# Editing a nanobody against a prolyl-tRNA synthetase associated domain-containing protein

Our target was the prolyl-tRNA synthetase associated domain-containing protein from *Companilactobacillus halodurans*.

Target sequence: MNPAERVQEKLTELKIPFEMIEHPPVYTAKEADLYIDRPCVKTKSLFLTDNKKRDFYLVFMADEKKLDMKNFAQIVNQRHLKFASEDALWEKLKLKPGFVSVFGLLNNQSKDVQVYFEKDIVGNLPLTFHPNDNTKTIFIGCEGLFKFLTSLGFEYQLFQI

Starting nanobody, numbered sequentially along the chain: QVQLQESGGGLVQPGGSLRLSCAASGRISKLYVMSWFRQAPGKEREFVAVASNIGDRTFYADSVQGRFTVSRDDAKNTVYLQMNSLKPEDTAVYYCAIYMKVKNHRAKVYWGQGTQVTVSA

All the structures and effects on binding that follow were computed predictions, not laboratory measurements.

## Arg106Leu

The first mutant carried Arg106Leu, in the binder's CDR3, and it ranked lower than the starting design. Arg106 had made no consistent contact with the target, yet with leucine there, the nanobody could not be placed with confidence. The contacts offered no explanation, and the starting design remained the parent sequence, our best so far.

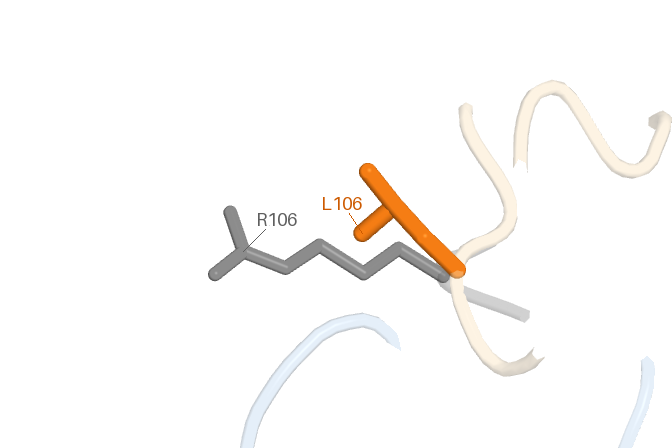
Arg106Leu is overlaid on the earlier pose, with the old side chain gray and the new one orange; target residues, blue in close-ups, are too distant to appear here. Here and below, any dashes link polar atoms that lie close in one sampled model; the description keeps to bonds found in a majority of the models.

## Ser35Thr and Ala107Ser

Next came Ser35Thr in CDR1 with Ala107Ser in CDR3, and predicted affinity decreased. Ser35 had only grazed target Pro24. Ala107 had rested against target Tyr35, Ile36 and Asp37, its backbone hydrogen-bonded to that of Ile36. The double mutant gave no reliable binding arrangement. Either site may have been short of room, but the two effects could not be separated.

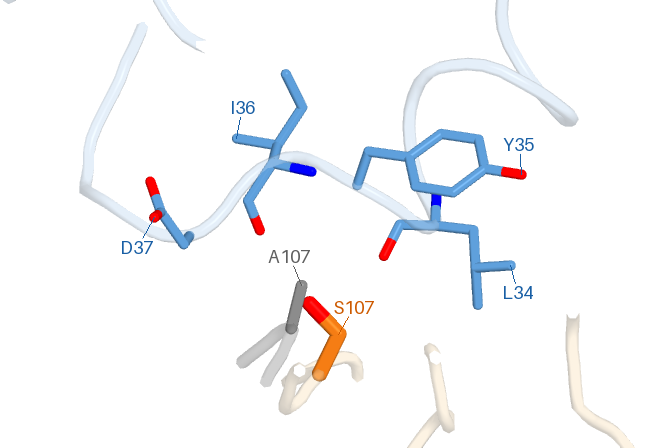
Ala107Ser is overlaid on the earlier pose, beside target Leu34, Tyr35, Ile36 and Asp37.

## Gly55Thr

With Gly55Thr, in CDR2, the mutant ranked higher. Glycine had no lasting contact with the target, whereas threonine lay against Glu31 on the target's helix and hydrogen-bonded to it. Binder Val33 also picked up a contact with target Tyr35. A hydroxyl is a natural donor to a carboxylate, which plausibly accounted for the gain. This mutant became the parent sequence.

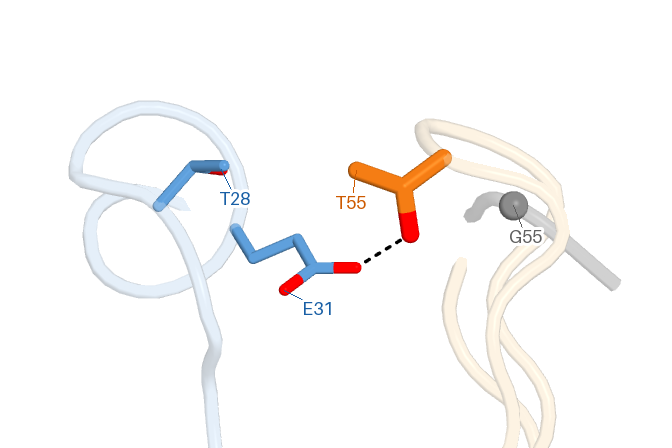
Gly55Thr is shown with target Thr28 and Glu31.

## Tyr32Trp and Tyr99Phe

Two aromatic edits, Tyr32Trp in CDR1 and Tyr99Phe in CDR3, together increased predicted affinity. Tyr32 had brushed target Leu34, and tryptophan found no stable partner. Phe99 kept the tyrosine's contacts with target Pro24 and Tyr35 and added His23. Elsewhere, binder Glu44 gained a hydrogen bond to target Gln8, while binder Ile54 lost touch with target Leu34.

Removing the hydroxyl at position 99 may have suited a patch made largely of rings, although this mutant alone could not assign the credit. Both edits were carried forward.

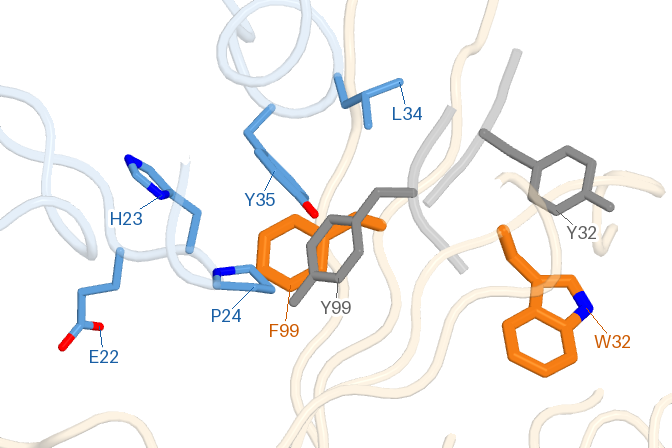
Tyr99Phe and Tyr32Trp appear with target Glu22, His23, Pro24, Leu34 and Tyr35.

## Ala107Met

The CDR3 mutant Ala107Met ranked lower than its parent sequence. Methionine reached target Leu34 and still touched Tyr35, but the contact with Asp37 and the backbone hydrogen bond to Ile36 disappeared. The losses spread further: binder Val33 left target Tyr35, binder Arg57 lost its salt bridge to target Glu31, and binder Lys101 lost its hydrogen bond to the backbone of target Asp33. My reading was that the longer side chain held the two backbones apart. The edit was dropped.

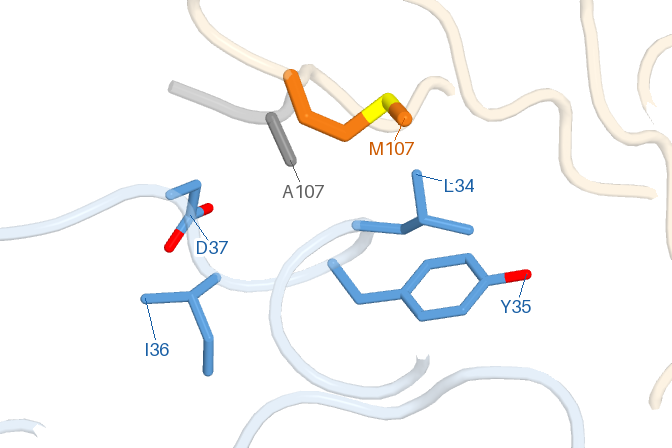
Ala107Met is shown beside target Leu34, Tyr35, Ile36 and Asp37.

## Val33Leu

Val33Leu added a single carbon in CDR1, and predicted affinity decreased sharply. Valine had leaned on target Tyr35; leucine touched both Leu34 and Tyr35, and the nanobody shifted on the target. Binder Ser52 gained a hydrogen bond to target Glu31, and binder Ile54 met target Lys30 and Glu31. Meanwhile, the binder's framework residue Phe37 came away from target Glu22 and His23.

So new contacts were no guarantee of a better design. Leucine's shape may have fitted poorly, though the contacts did not explain so large a drop. Valine stayed.

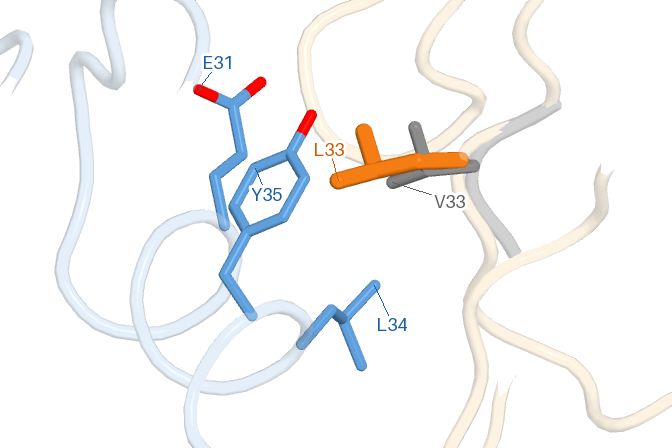
Val33Leu is shown with target Glu31, Leu34 and Tyr35, the old binder overlaid on the new pose.

## Ala107Tyr

Back in CDR3, Ala107Tyr ranked far lower and was discarded. Alanine had fitted against target Tyr35 and Asp37 while bonding to the backbone of Ile36, but tyrosine yielded no trustworthy pose. Taken with methionine, and with the less conclusive serine double mutant, this suggested a close approach between backbones that suited a small, nonpolar side chain.

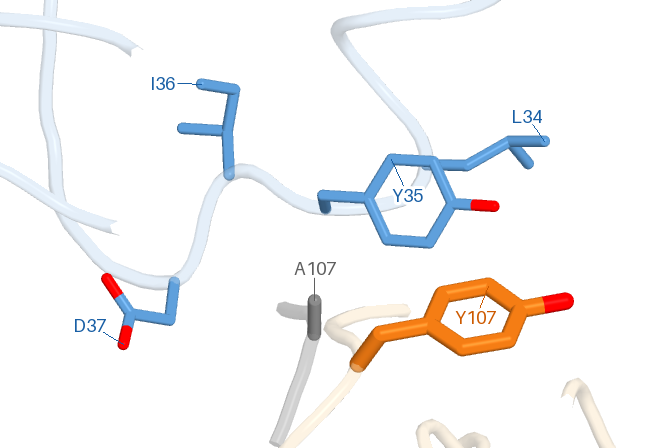
Ala107Tyr appears with target Leu34, Tyr35, Ile36 and Asp37.

## Ser52Tyr

Ser52Tyr, in CDR2, increased predicted affinity. The serine had no regular partner in the parent sequence. Tyrosine lay against target Glu31, Leu34 and Tyr35, and formed hydrogen bonds to Tyr35 and the backbone of Pro25. It seemed to use both parts of its chemistry, a ring to cover the helix and a hydroxyl to reach polar groups.

The nanobody also shifted. Binder Val33 gained target Leu34, and binder Ser35 settled against target Pro24. Binder Glu44 moved away from the like-charged target Glu5, and binder Phe37 left target Glu22 and His23. Those last changes had also accompanied Val33Leu, so they were unlikely to have decided either outcome alone. Tyr52 joined the parent sequence.

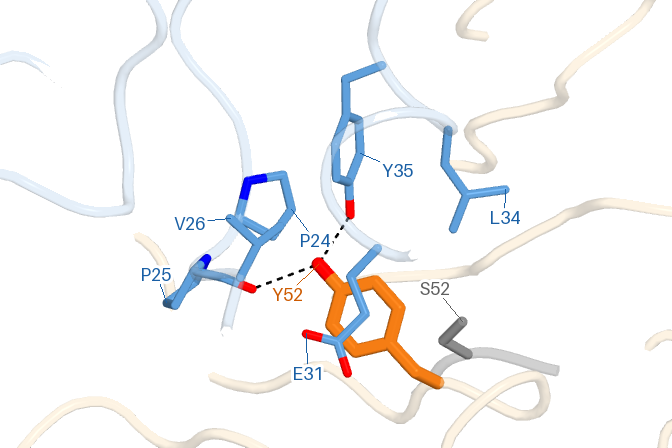
Ser52Tyr is shown with target Pro25, Glu31, Leu34, Tyr35 and their neighbors, the old binder overlaid on the new pose.

## Arg106Leu

Arg106Leu then came up again, and on this parent sequence it ranked about the same. Arginine had skimmed target Ile36 and Asp37; leucine sat against Asp37, Arg38 and Pro39. Binder Ala107 regained its backbone hydrogen bond with target Ile36, but binder Lys101 lost its own bond to that backbone and its contact with target Leu34. Gains and losses may have cancelled. The edit was not kept, but it showed us that a substitution's effect could depend on the rest of the binder.

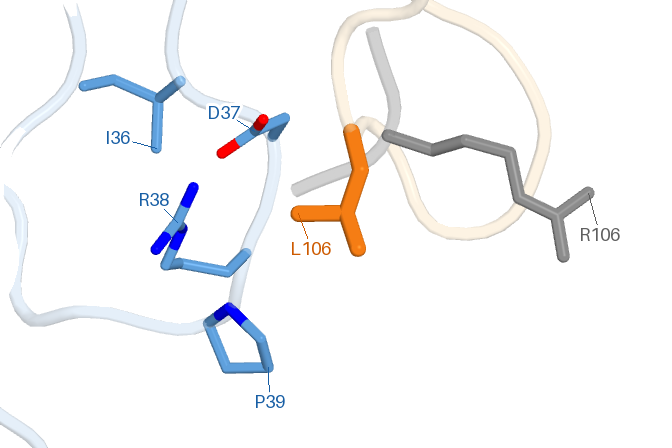
Arg106Leu is drawn with target Ile36, Asp37, Arg38 and Pro39.

## Ile54Leu and Thr55Asn

The mutant combining Ile54Leu and Thr55Asn, neighbors in CDR2, ranked lower. Ile54 had touched target Lys30 and Glu31, and Thr55 had hydrogen-bonded to Glu31. Neither replacement held a contact, even though one was still hydrophobic and the other still polar. The beta-branched shapes of the originals may have mattered, but neither edit was tested alone. Both were set aside.

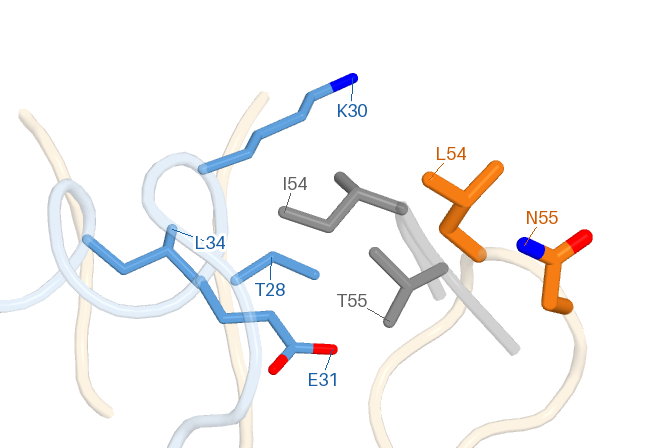
Ile54Leu and Thr55Asn appear with target Thr28, Lys30, Glu31 and Leu34.

## Arg57Gly and Asn104Asp

When Arg57Gly in CDR2 was paired with Asn104Asp in CDR3, predicted affinity decreased. Glycine gave up arginine's packing against target Tyr27 and its salt bridge to Glu31. Aspartate lost asparagine's hydrogen bond to target Lys42 and, despite its complementary charge, formed no steady contact. Binder Phe59 also lost target Pro25 and Val26. Either edit could have been responsible, and the parent sequence stood.

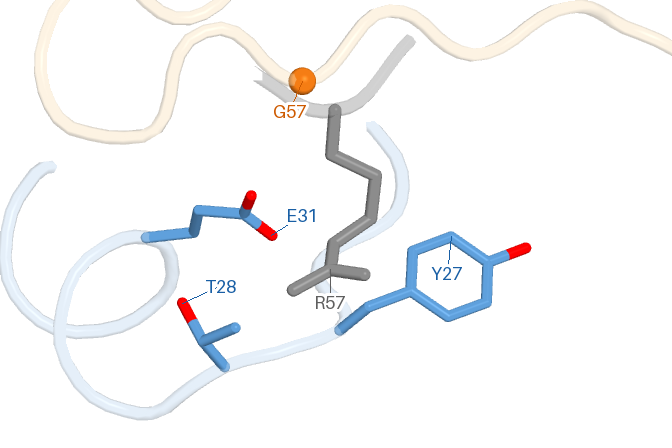
Arg57Gly is shown with target Tyr27, Thr28 and Glu31.

## Trp32Tyr

Trp32Tyr restored the original CDR1 residue and left predicted affinity essentially unchanged. Both rings only brushed target Leu34. The hydrogen bond from binder Asn104 to target Lys42 and the contact between binder Ser35 and target Pro24 disappeared at little apparent cost. This pointed to Tyr99Phe as the likelier source of the earlier paired gain, although the binder had changed since then. Trp32 remained.

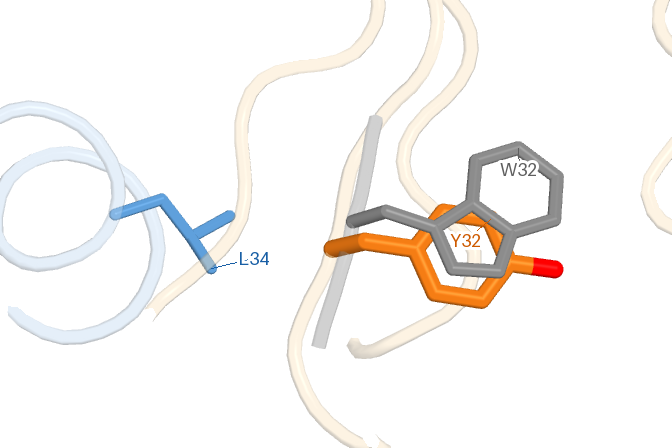
Trp32Tyr is drawn next to target Leu34.

## Phe99Asp

With Phe99Asp, in CDR3, the mutant ranked far lower. Phenylalanine had nestled against target Pro24 and Tyr35, and with aspartate no dependable complex emerged. A short, charged side chain probably left those rings uncovered and would itself have been costly to bury. Phe99 was retained.

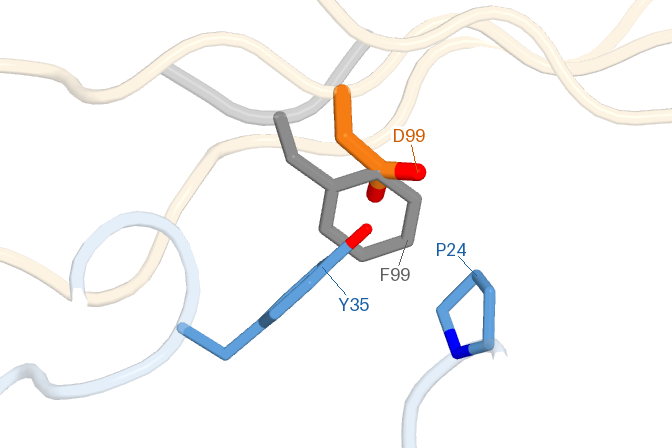
Phe99Asp appears with target Pro24 and Tyr35.

## Tyr52Lys

The CDR2 edit Tyr52Lys brought a large decrease in predicted affinity. Tyrosine had linked the backbone of target Pro25 with the helix at Glu31, Leu34 and Tyr35; with lysine, the binder's placement became uncertain. Presumably serine had been too short for that job, while lysine had the length but brought a charge and lacked the rigid ring. The parent sequence kept its tyrosine.

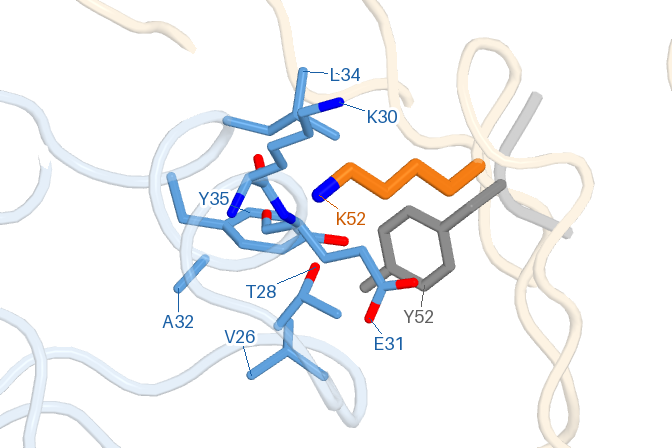
Tyr52Lys is overlaid on the earlier pose, among target residues including Val26, Glu31, Leu34 and Tyr35.

## Arg57His

Arg57His, also in CDR2, ranked roughly level with the parent sequence. Histidine preserved the packing against target Tyr27 and Glu31, and replaced the salt bridge to Glu31 with a hydrogen bond. Apparently packing plus a polar partner for that glutamate was enough, without a full charge pair. With no clear gain, arginine stayed.

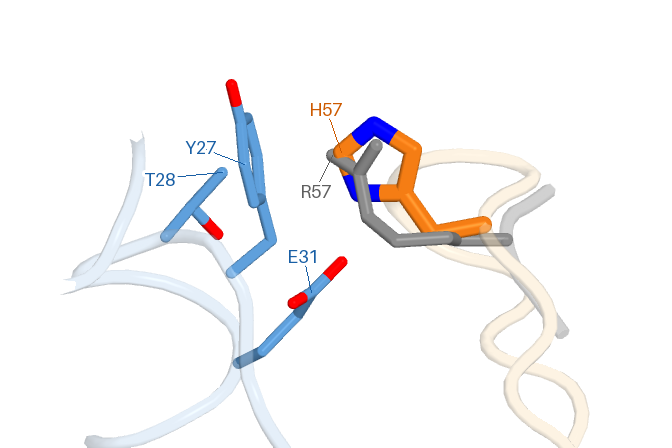
Arg57His is shown with target Tyr27, Thr28 and Glu31.

## Ser35Arg

For Ser35Arg, in CDR1, predicted affinity decreased steeply. The small serine had sat against target Pro24, and the arginine mutant could not be reliably positioned. Binder Phe37, Phe47, Val50 and Phe99 already surrounded that proline, so there was probably little room for a long, charged side chain. The edit was rejected.

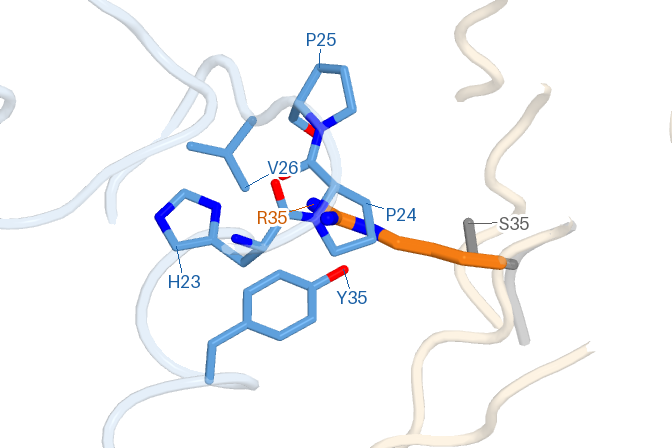
Ser35Arg is overlaid on the earlier pose, near target His23, Pro24, Pro25, Val26 and Tyr35.

## Tyr32Trp, Ser52Tyr, Gly55Thr and Tyr99Phe together

The best design carried these four edits. It ranked far higher than the starting nanobody, and its interface was predicted with confidence.

Final sequence: QVQLQESGGGLVQPGGSLRLSCAASGRISKLWVMSWFRQAPGKEREFVAVAYNITDRTFYADSVQGRFTVSRDDAKNTVYLQMNSLKPEDTAVYYCAIFMKVKNHRAKVYWGQGTQVTVSA

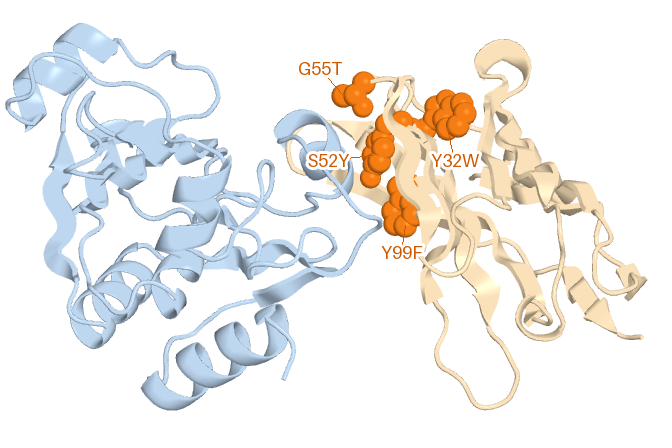
The whole final complex is shown with the target pale blue, the binder pale orange and the side chains that differ from the start as orange spheres.

So what did this target want from a binder? First, the predictions favored aromatic and nonpolar cover for target Pro24, Pro25, Leu34 and Tyr35. On the binder, that meant phenylalanine at 99 and a hydrogen-bonding tyrosine at 52, supported by Val33, Phe37, Phe47, Val50 and Phe59.

Second, they favored polar partners for target Glu31: threonine at binder position 55 and arginine or histidine at 57, with Ile54 packed alongside. In the final model, CDR3 extended the interface, with Lys101 forming a salt bridge to target Asp33 and His105 pairing backbones with target Arg38, though neither binder residue was edited.

Finally, they favored compact side chains at three binder positions: valine at 33, serine at 35 and alanine at 107. Position 32 accepted either ring tried. The changes to avoid, by these predictions, were extra bulk at those three compact sites, a charged side chain in place of the ring at 52 or 99, and edits that stripped target Glu31 of its partners.